# A minibinder for the helical face of a plant ADF-H domain

This site poses a problem of mixed chemistry: nonpolar side chains lie among lysines and arginines on a target helix, beside a polar strand. A binder has to cover the nonpolar surface while accommodating the charges around it.

The target is an ADF-H domain-containing protein from a flowering plant (Magnoliopsida): MAMAFKMATEGMRVKQECLSSFMEMKWKKASRYVVFKIDEKSREVMVDKVGRPGDGYEGLAASLPLDDCRYAVFDFDFVTVDNCQKSKIFFITWSPTASRIRSKMLYATSKQGLRRLLEGIHYEVQATDAAEMGFDVIKERAK

The starting design is a three-helix minibinder of 71 residues: SLAAELRALAREKLALLREIERDDAPNDSPLGRAAERVYRRWRRVYDQFVAAGERSGDLRGVENFFQAALQ

All structures and binding effects here are computed estimates, not measurements. Each variant combines several swaps in the binder and is compared with the current lead, initially the starting design.

## Helices 2 and 3

Y46H+E63F+F66K is flagged with a large drop in predicted affinity. On binder helix 2, Y46 packs against target K111, E124 and Q126 and hydrogen-bonds to E124; histidine offers only hydrogen bonds to K111 and Q126. On helix 3, F63 gives up a salt bridge to target R115, and K66 brings a positive charge near that arginine. The pose shifts, plausibly through lost packing and repulsion together.

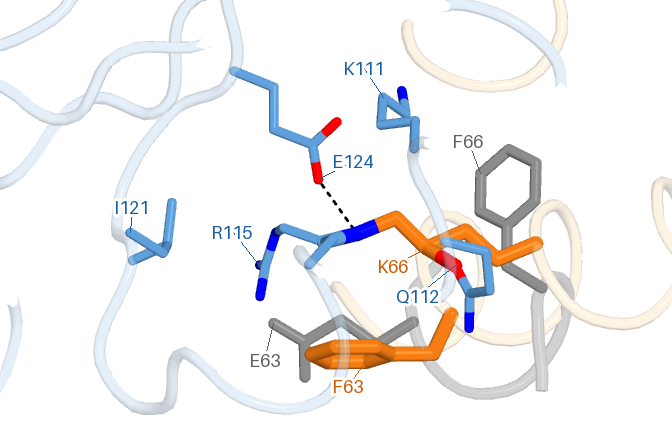
F66K and E63F near target Q112, R115 and E124, with old side chains gray, new ones orange and target residues blue. These views use one predicted model apiece and draw its polar contacts as dashes; the text counts only contacts that most of the models share.

Against the target, G32A+Y39F+R41E+Q67K is predicted to perform far worse than the current lead. Binder Y39, on helix 2, hydrogen-bonds to target S95 and covers I101, K104, M105 and A108. Phenylalanine lacks the hydroxyl for that bond, but the variant has no reliable pose, so the cause remains open.

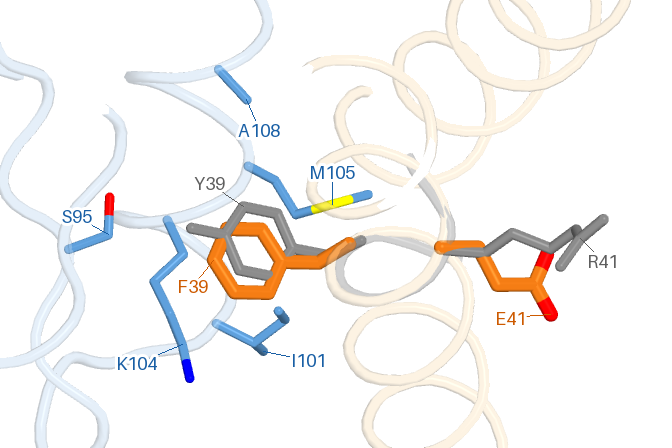
Y39F and R41E, overlaid on the earlier pose, with target S95, I101 and M105.

## Helix 1, the loop and their neighbors

With E21M+N27D+F66L, modelled binding improves. On binder helix 1, E21 trades a salt bridge with target R43 for methionine packing against R102, whose long side chain offers nonpolar surface. In the loop, D27 retains asparagine's packing and its hydrogen bond to the target I101 backbone, while adding a negative charge that may suit neighboring R100. L66 only grazes target Q112, where phenylalanine packed. All three swaps carry forward into the new lead.

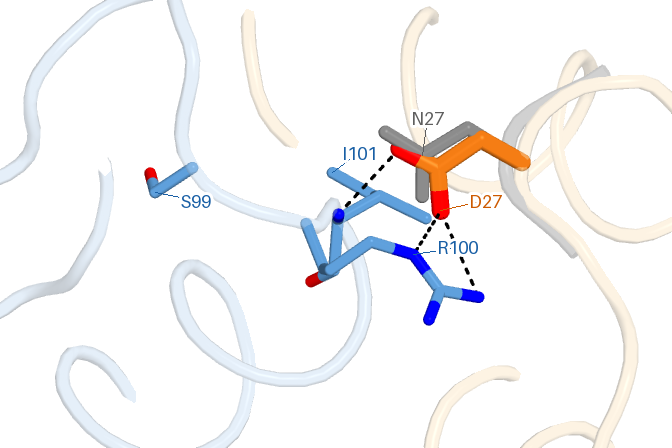
N27D beside target S99, R100 and I101.

Predicted affinity decreases after A25E+E36D+L66V. On binder helix 2, E36 forms a salt bridge with target K104; aspartate has the same charge but is one carbon shorter and loses it. E25 remains marginal, V66 has no steady contact, and binder W42 loses its packing. Reach therefore seems to matter alongside charge.

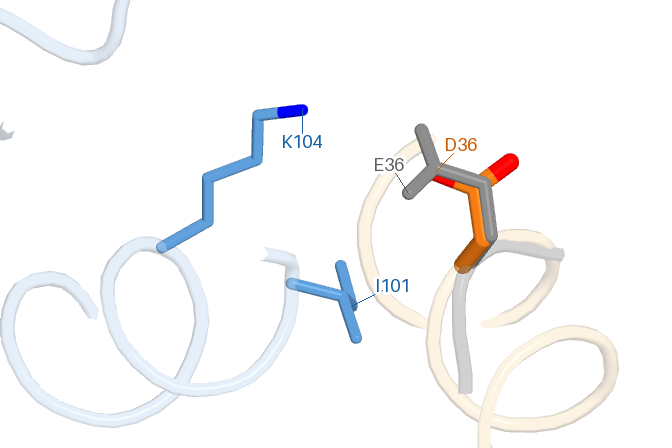
E36D beside target I101 and K104.

L17M+A25G+V50A also registers lower predicted affinity. Binder M17 covers target M105, L106 and T109 as leucine does, and G25 adds a backbone hydrogen bond to R100. A50 loses a faint contact with target R141, and binder W42 leaves Q126. These contacts do not clearly explain the decline.

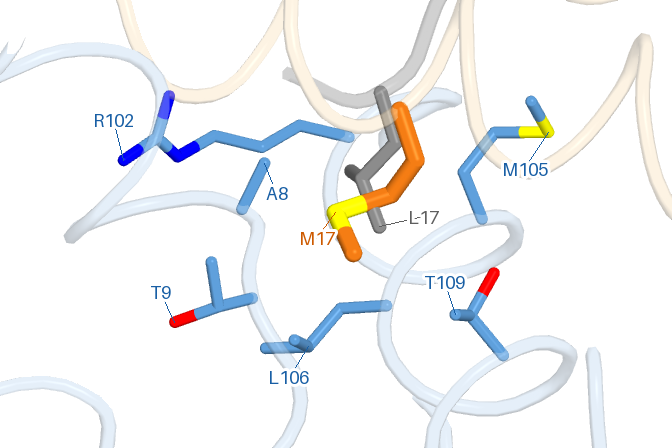
L17M among target M105, L106 and T109.

## The faces of helices 1 and 2

The L14A+Y39F+E54L form performs worse than the current lead in the model. Binder F39 retains the ring's packing, and this lead shows no S95 hydrogen bond to lose. A14 gives up only light contacts. The clearer loss is the helix 2 salt bridge from E54 to target R141, which leucine cannot form.

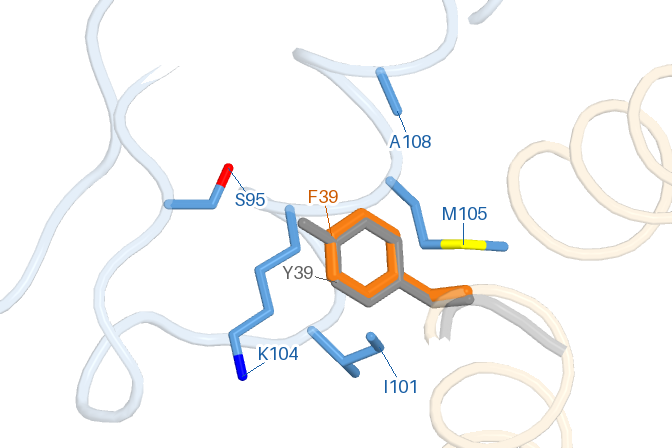
Y39F against target I101, K104, M105 and A108.

For L14D+P26L+A35M, expected binding deteriorates sharply. Binder A35 packs against target M105, where methionine may be too bulky. D14 adds charge at the interface edge, and L26 removes a proline that may shape the loop. No dependable pose emerges to distinguish these possibilities.

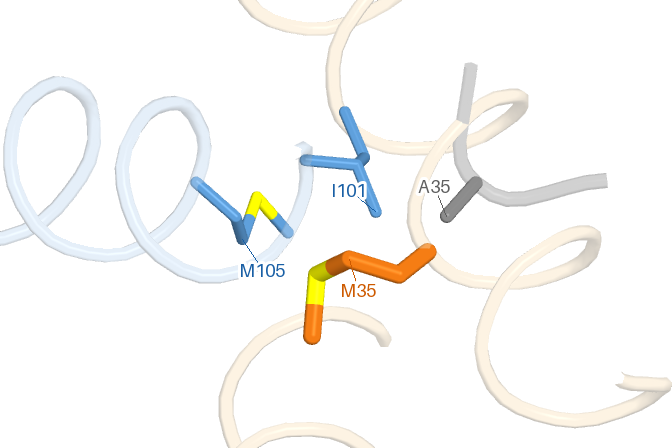
A35M near target I101 and M105.

Following K13Q+W42Y+L59Q+N64R, computed affinity increases. Binder K13 packs on target M105 and A108 and hydrogen-bonds to T109; neutral Q13 packs on M105 and T109. Y42 only brushes A108, where tryptophan packed, and neither Q59 nor R64 makes steady contact. Binder L14 and L16 gain packing on target T109 and M105, respectively, suggesting that helix 1 seats better, although no single swap can be credited. This variant becomes the current lead, with all four swaps retained.

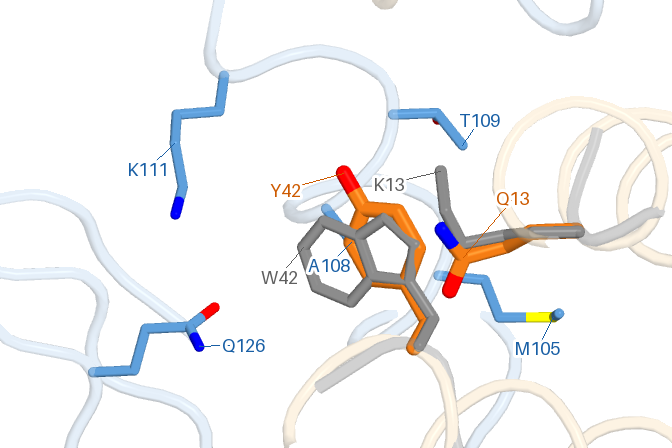
K13Q and W42Y near target M105, A108, T109 and Q126.

Q13L+G32A+Y39F+D47R draws a lower affinity prediction. Binder L13 keeps glutamine's packing partners, but F39 loses target M105, A108 and the S95 hydrogen bond present in this lead. R47 exchanges a hydrogen bond to target Q126 for a salt bridge with E132. Binder D27 also loses its hold on I101, so the new charge pair apparently does not cover the losses.

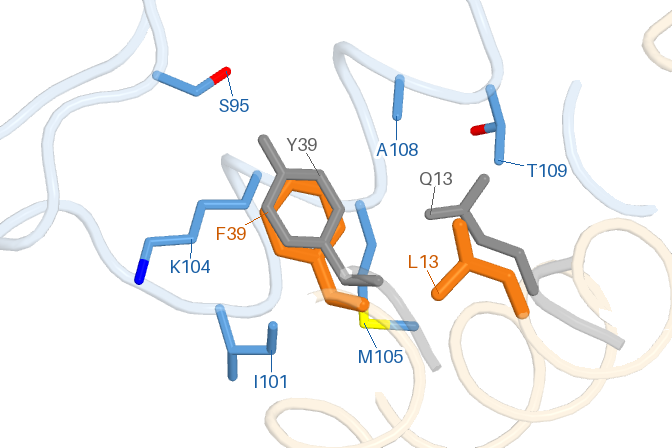
Y39F and Q13L near target S95, M105, A108 and T109.

I20T+E36S+Y39L is predicted to bind less well than the current lead. Binder T20 scarcely reaches target R102, where isoleucine packed, and S36 loses the K104 salt bridge. L39 retains I101 and K104 but leaves S95, M105 and A108. The smaller side chains probably leave this face underpacked.

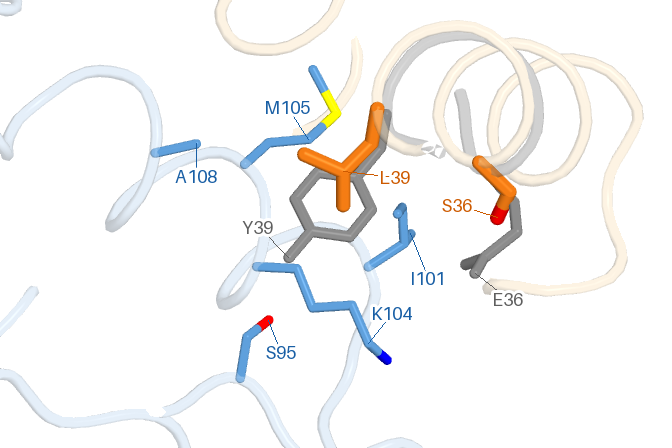
Y39L and E36S near target I101, K104 and M105.

Modelled binding deteriorates greatly with Q13N+A35S+Y39D+Y46H. The variant has no trustworthy pose. It replaces both interface tyrosines of the binder, including Y46, which now hydrogen-bonds to target Q112 and E124. Placing a carboxylate where Y39 covers target I101 and M105 is likely to carry a desolvation cost.

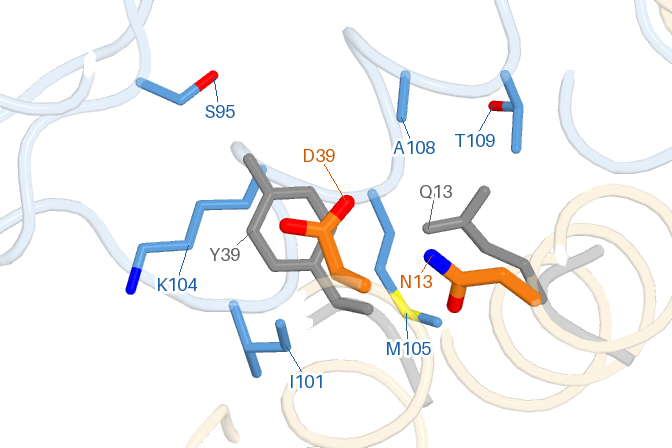
Y39D and Q13N, overlaid on the earlier pose, near target I101, M105 and T109.

## The rim and the adjoining helix faces

Relative to the current lead, predicted affinity falls with G32S+L66V+Q71D. Binder positions 32, 66 and 71 touch the target only lightly, and D71 loses steady contact. Elsewhere, binder D27 releases target I101 and E63 loses its salt bridge to R115, suggesting an indirect effect.

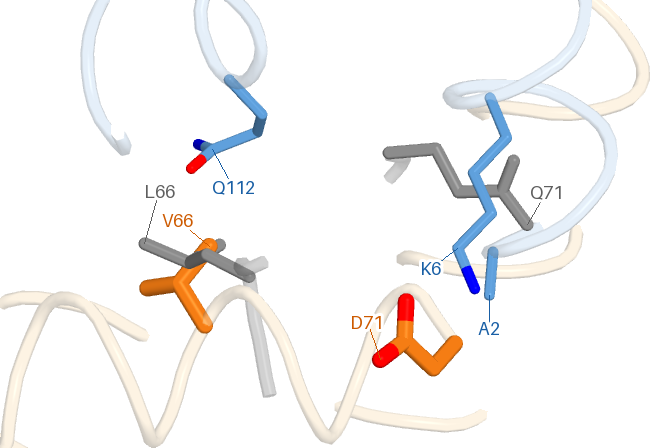
Q71D and L66V with target A2, K6 and Q112, the old binder overlaid on the new pose.

L14Y+L66I+L70E is flagged for reduced affinity in the prediction. On binder helix 3, I66 packs on target Q112, R115 and R116, and E70 gains a salt bridge to R116. However, Y14 contacts target A4 and F5 in place of leucine's T109, and binder Y46 loses its hydrogen bond to Q112. The added rim contacts seem not to compensate.

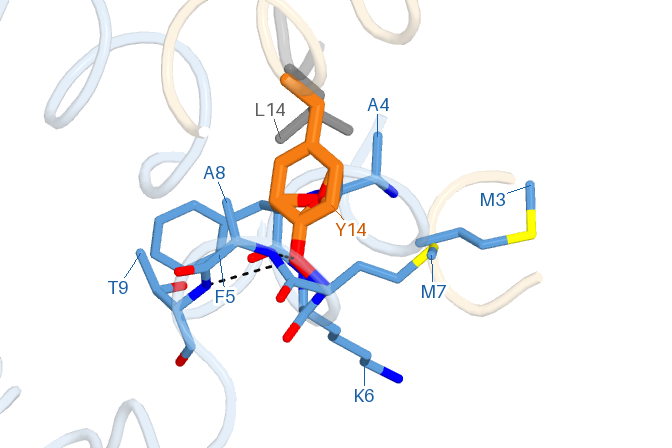
L14Y beside target A4, F5, A8 and T9.

The Q13L+A25W+G32Y+A35W form fares far worse than the current lead in the model. Binder Y32 packs on target I101 and R102, W35 on M105 and T109, and W25 makes a backbone hydrogen bond to R100. These contacts belong to a different pose, in which L13 leaves M105 and T109. Large rings replacing glycine and alanine probably prevent the original close approach.

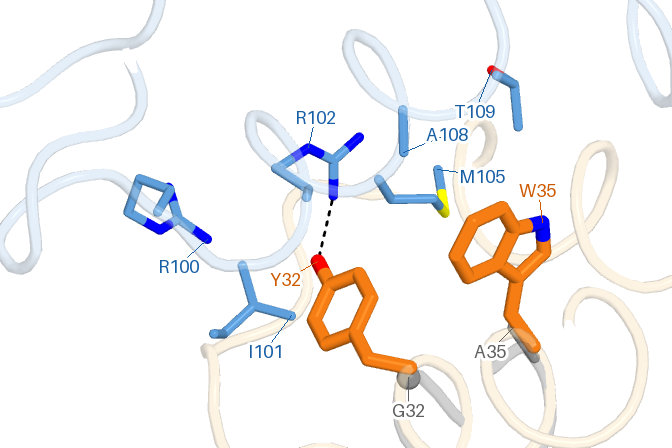
G32Y and A35W near target I101, R102 and M105, the old binder overlaid on the new pose.

With L17V+R18W+E36A+Y46L, expected binding weakens substantially. Binder W18 gains packing on target R43, but V17 loses T109 and A36 loses the K104 salt bridge. L46 keeps none of tyrosine's steady contacts, and binder R43 and D47 lose their hydrogen bonds to Q126. Helix 2 appears to loosen from the target strand.

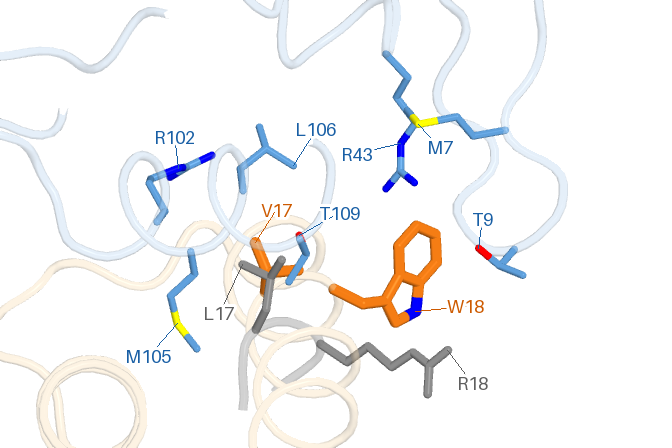
L17V and R18W near target R43, M105, L106 and T109.

Computed affinity decreases steeply after Q13L+M21Q+G32I+Q71Y. Binder Y71 packs on target F5, Q112, G113 and R116, and I32 on I101, while L13 keeps its partners. Yet Q21 loses methionine's packing on R102, and binder L14 and L16 lose T109 and M105. Bulk at position 32 may disturb the seating of helix 1.

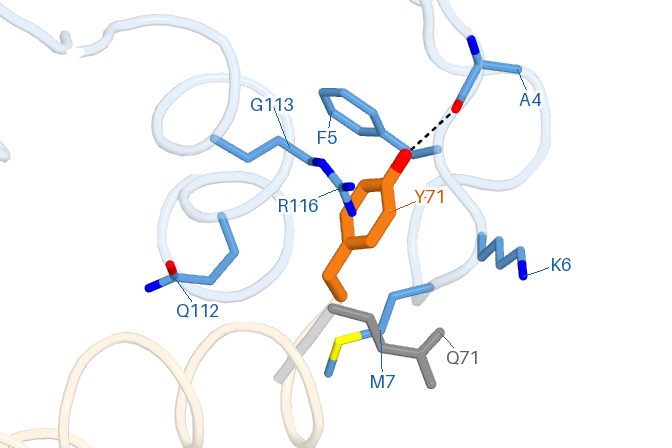
Q71Y beside target F5, Q112, G113 and R116.

## What the target asks of a binder

The best design carries K13Q+E21M+N27D+W42Y+L59Q+N64R+F66L. It has a confidently modelled interface and is predicted to bind far better than the starting design.

Its sequence is: SLAAELRALAREQLALLREIMRDDAPDDSPLGRAAERVYRRYRRVYDQFVAAGERSGDQRGVERFLQAALQ

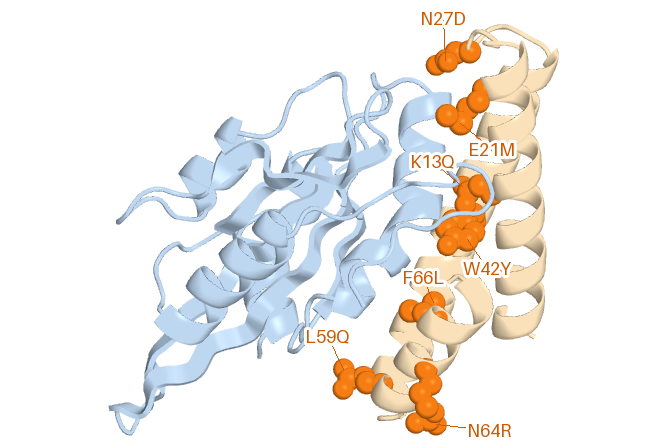
The final complex, with the target pale blue, the binder pale orange and side chains that differ from the start as orange spheres.

Because no swap is tested alone, these preferences are inferences. The predictions favor close packing along the target helix: binder Q13, L14, L16 and L17 across M105, L106 and T109, and nonpolar I20 and M21 against R102. They also favor tyrosine at binder positions 39 and 46, combining a broad ring with hydrogen bonding. Y39 covers target I101, K104, M105 and A108, while Y46 rests on E124 and Q126.

Around this core, the predictions favor binder acids that reach the target's basic residues: D24 to R102, D27 to R100, E36 to K104, E54 to R141 and E63 to R115. Binder R43 pairs with target E132 and, with D47, holds Q126.

They disfavor enlarging binder G32 or A35, shortening E36, replacing either interface tyrosine, and placing positive charge near target R115. Extra rim contacts bring no predicted gain in variants that also lose central ones.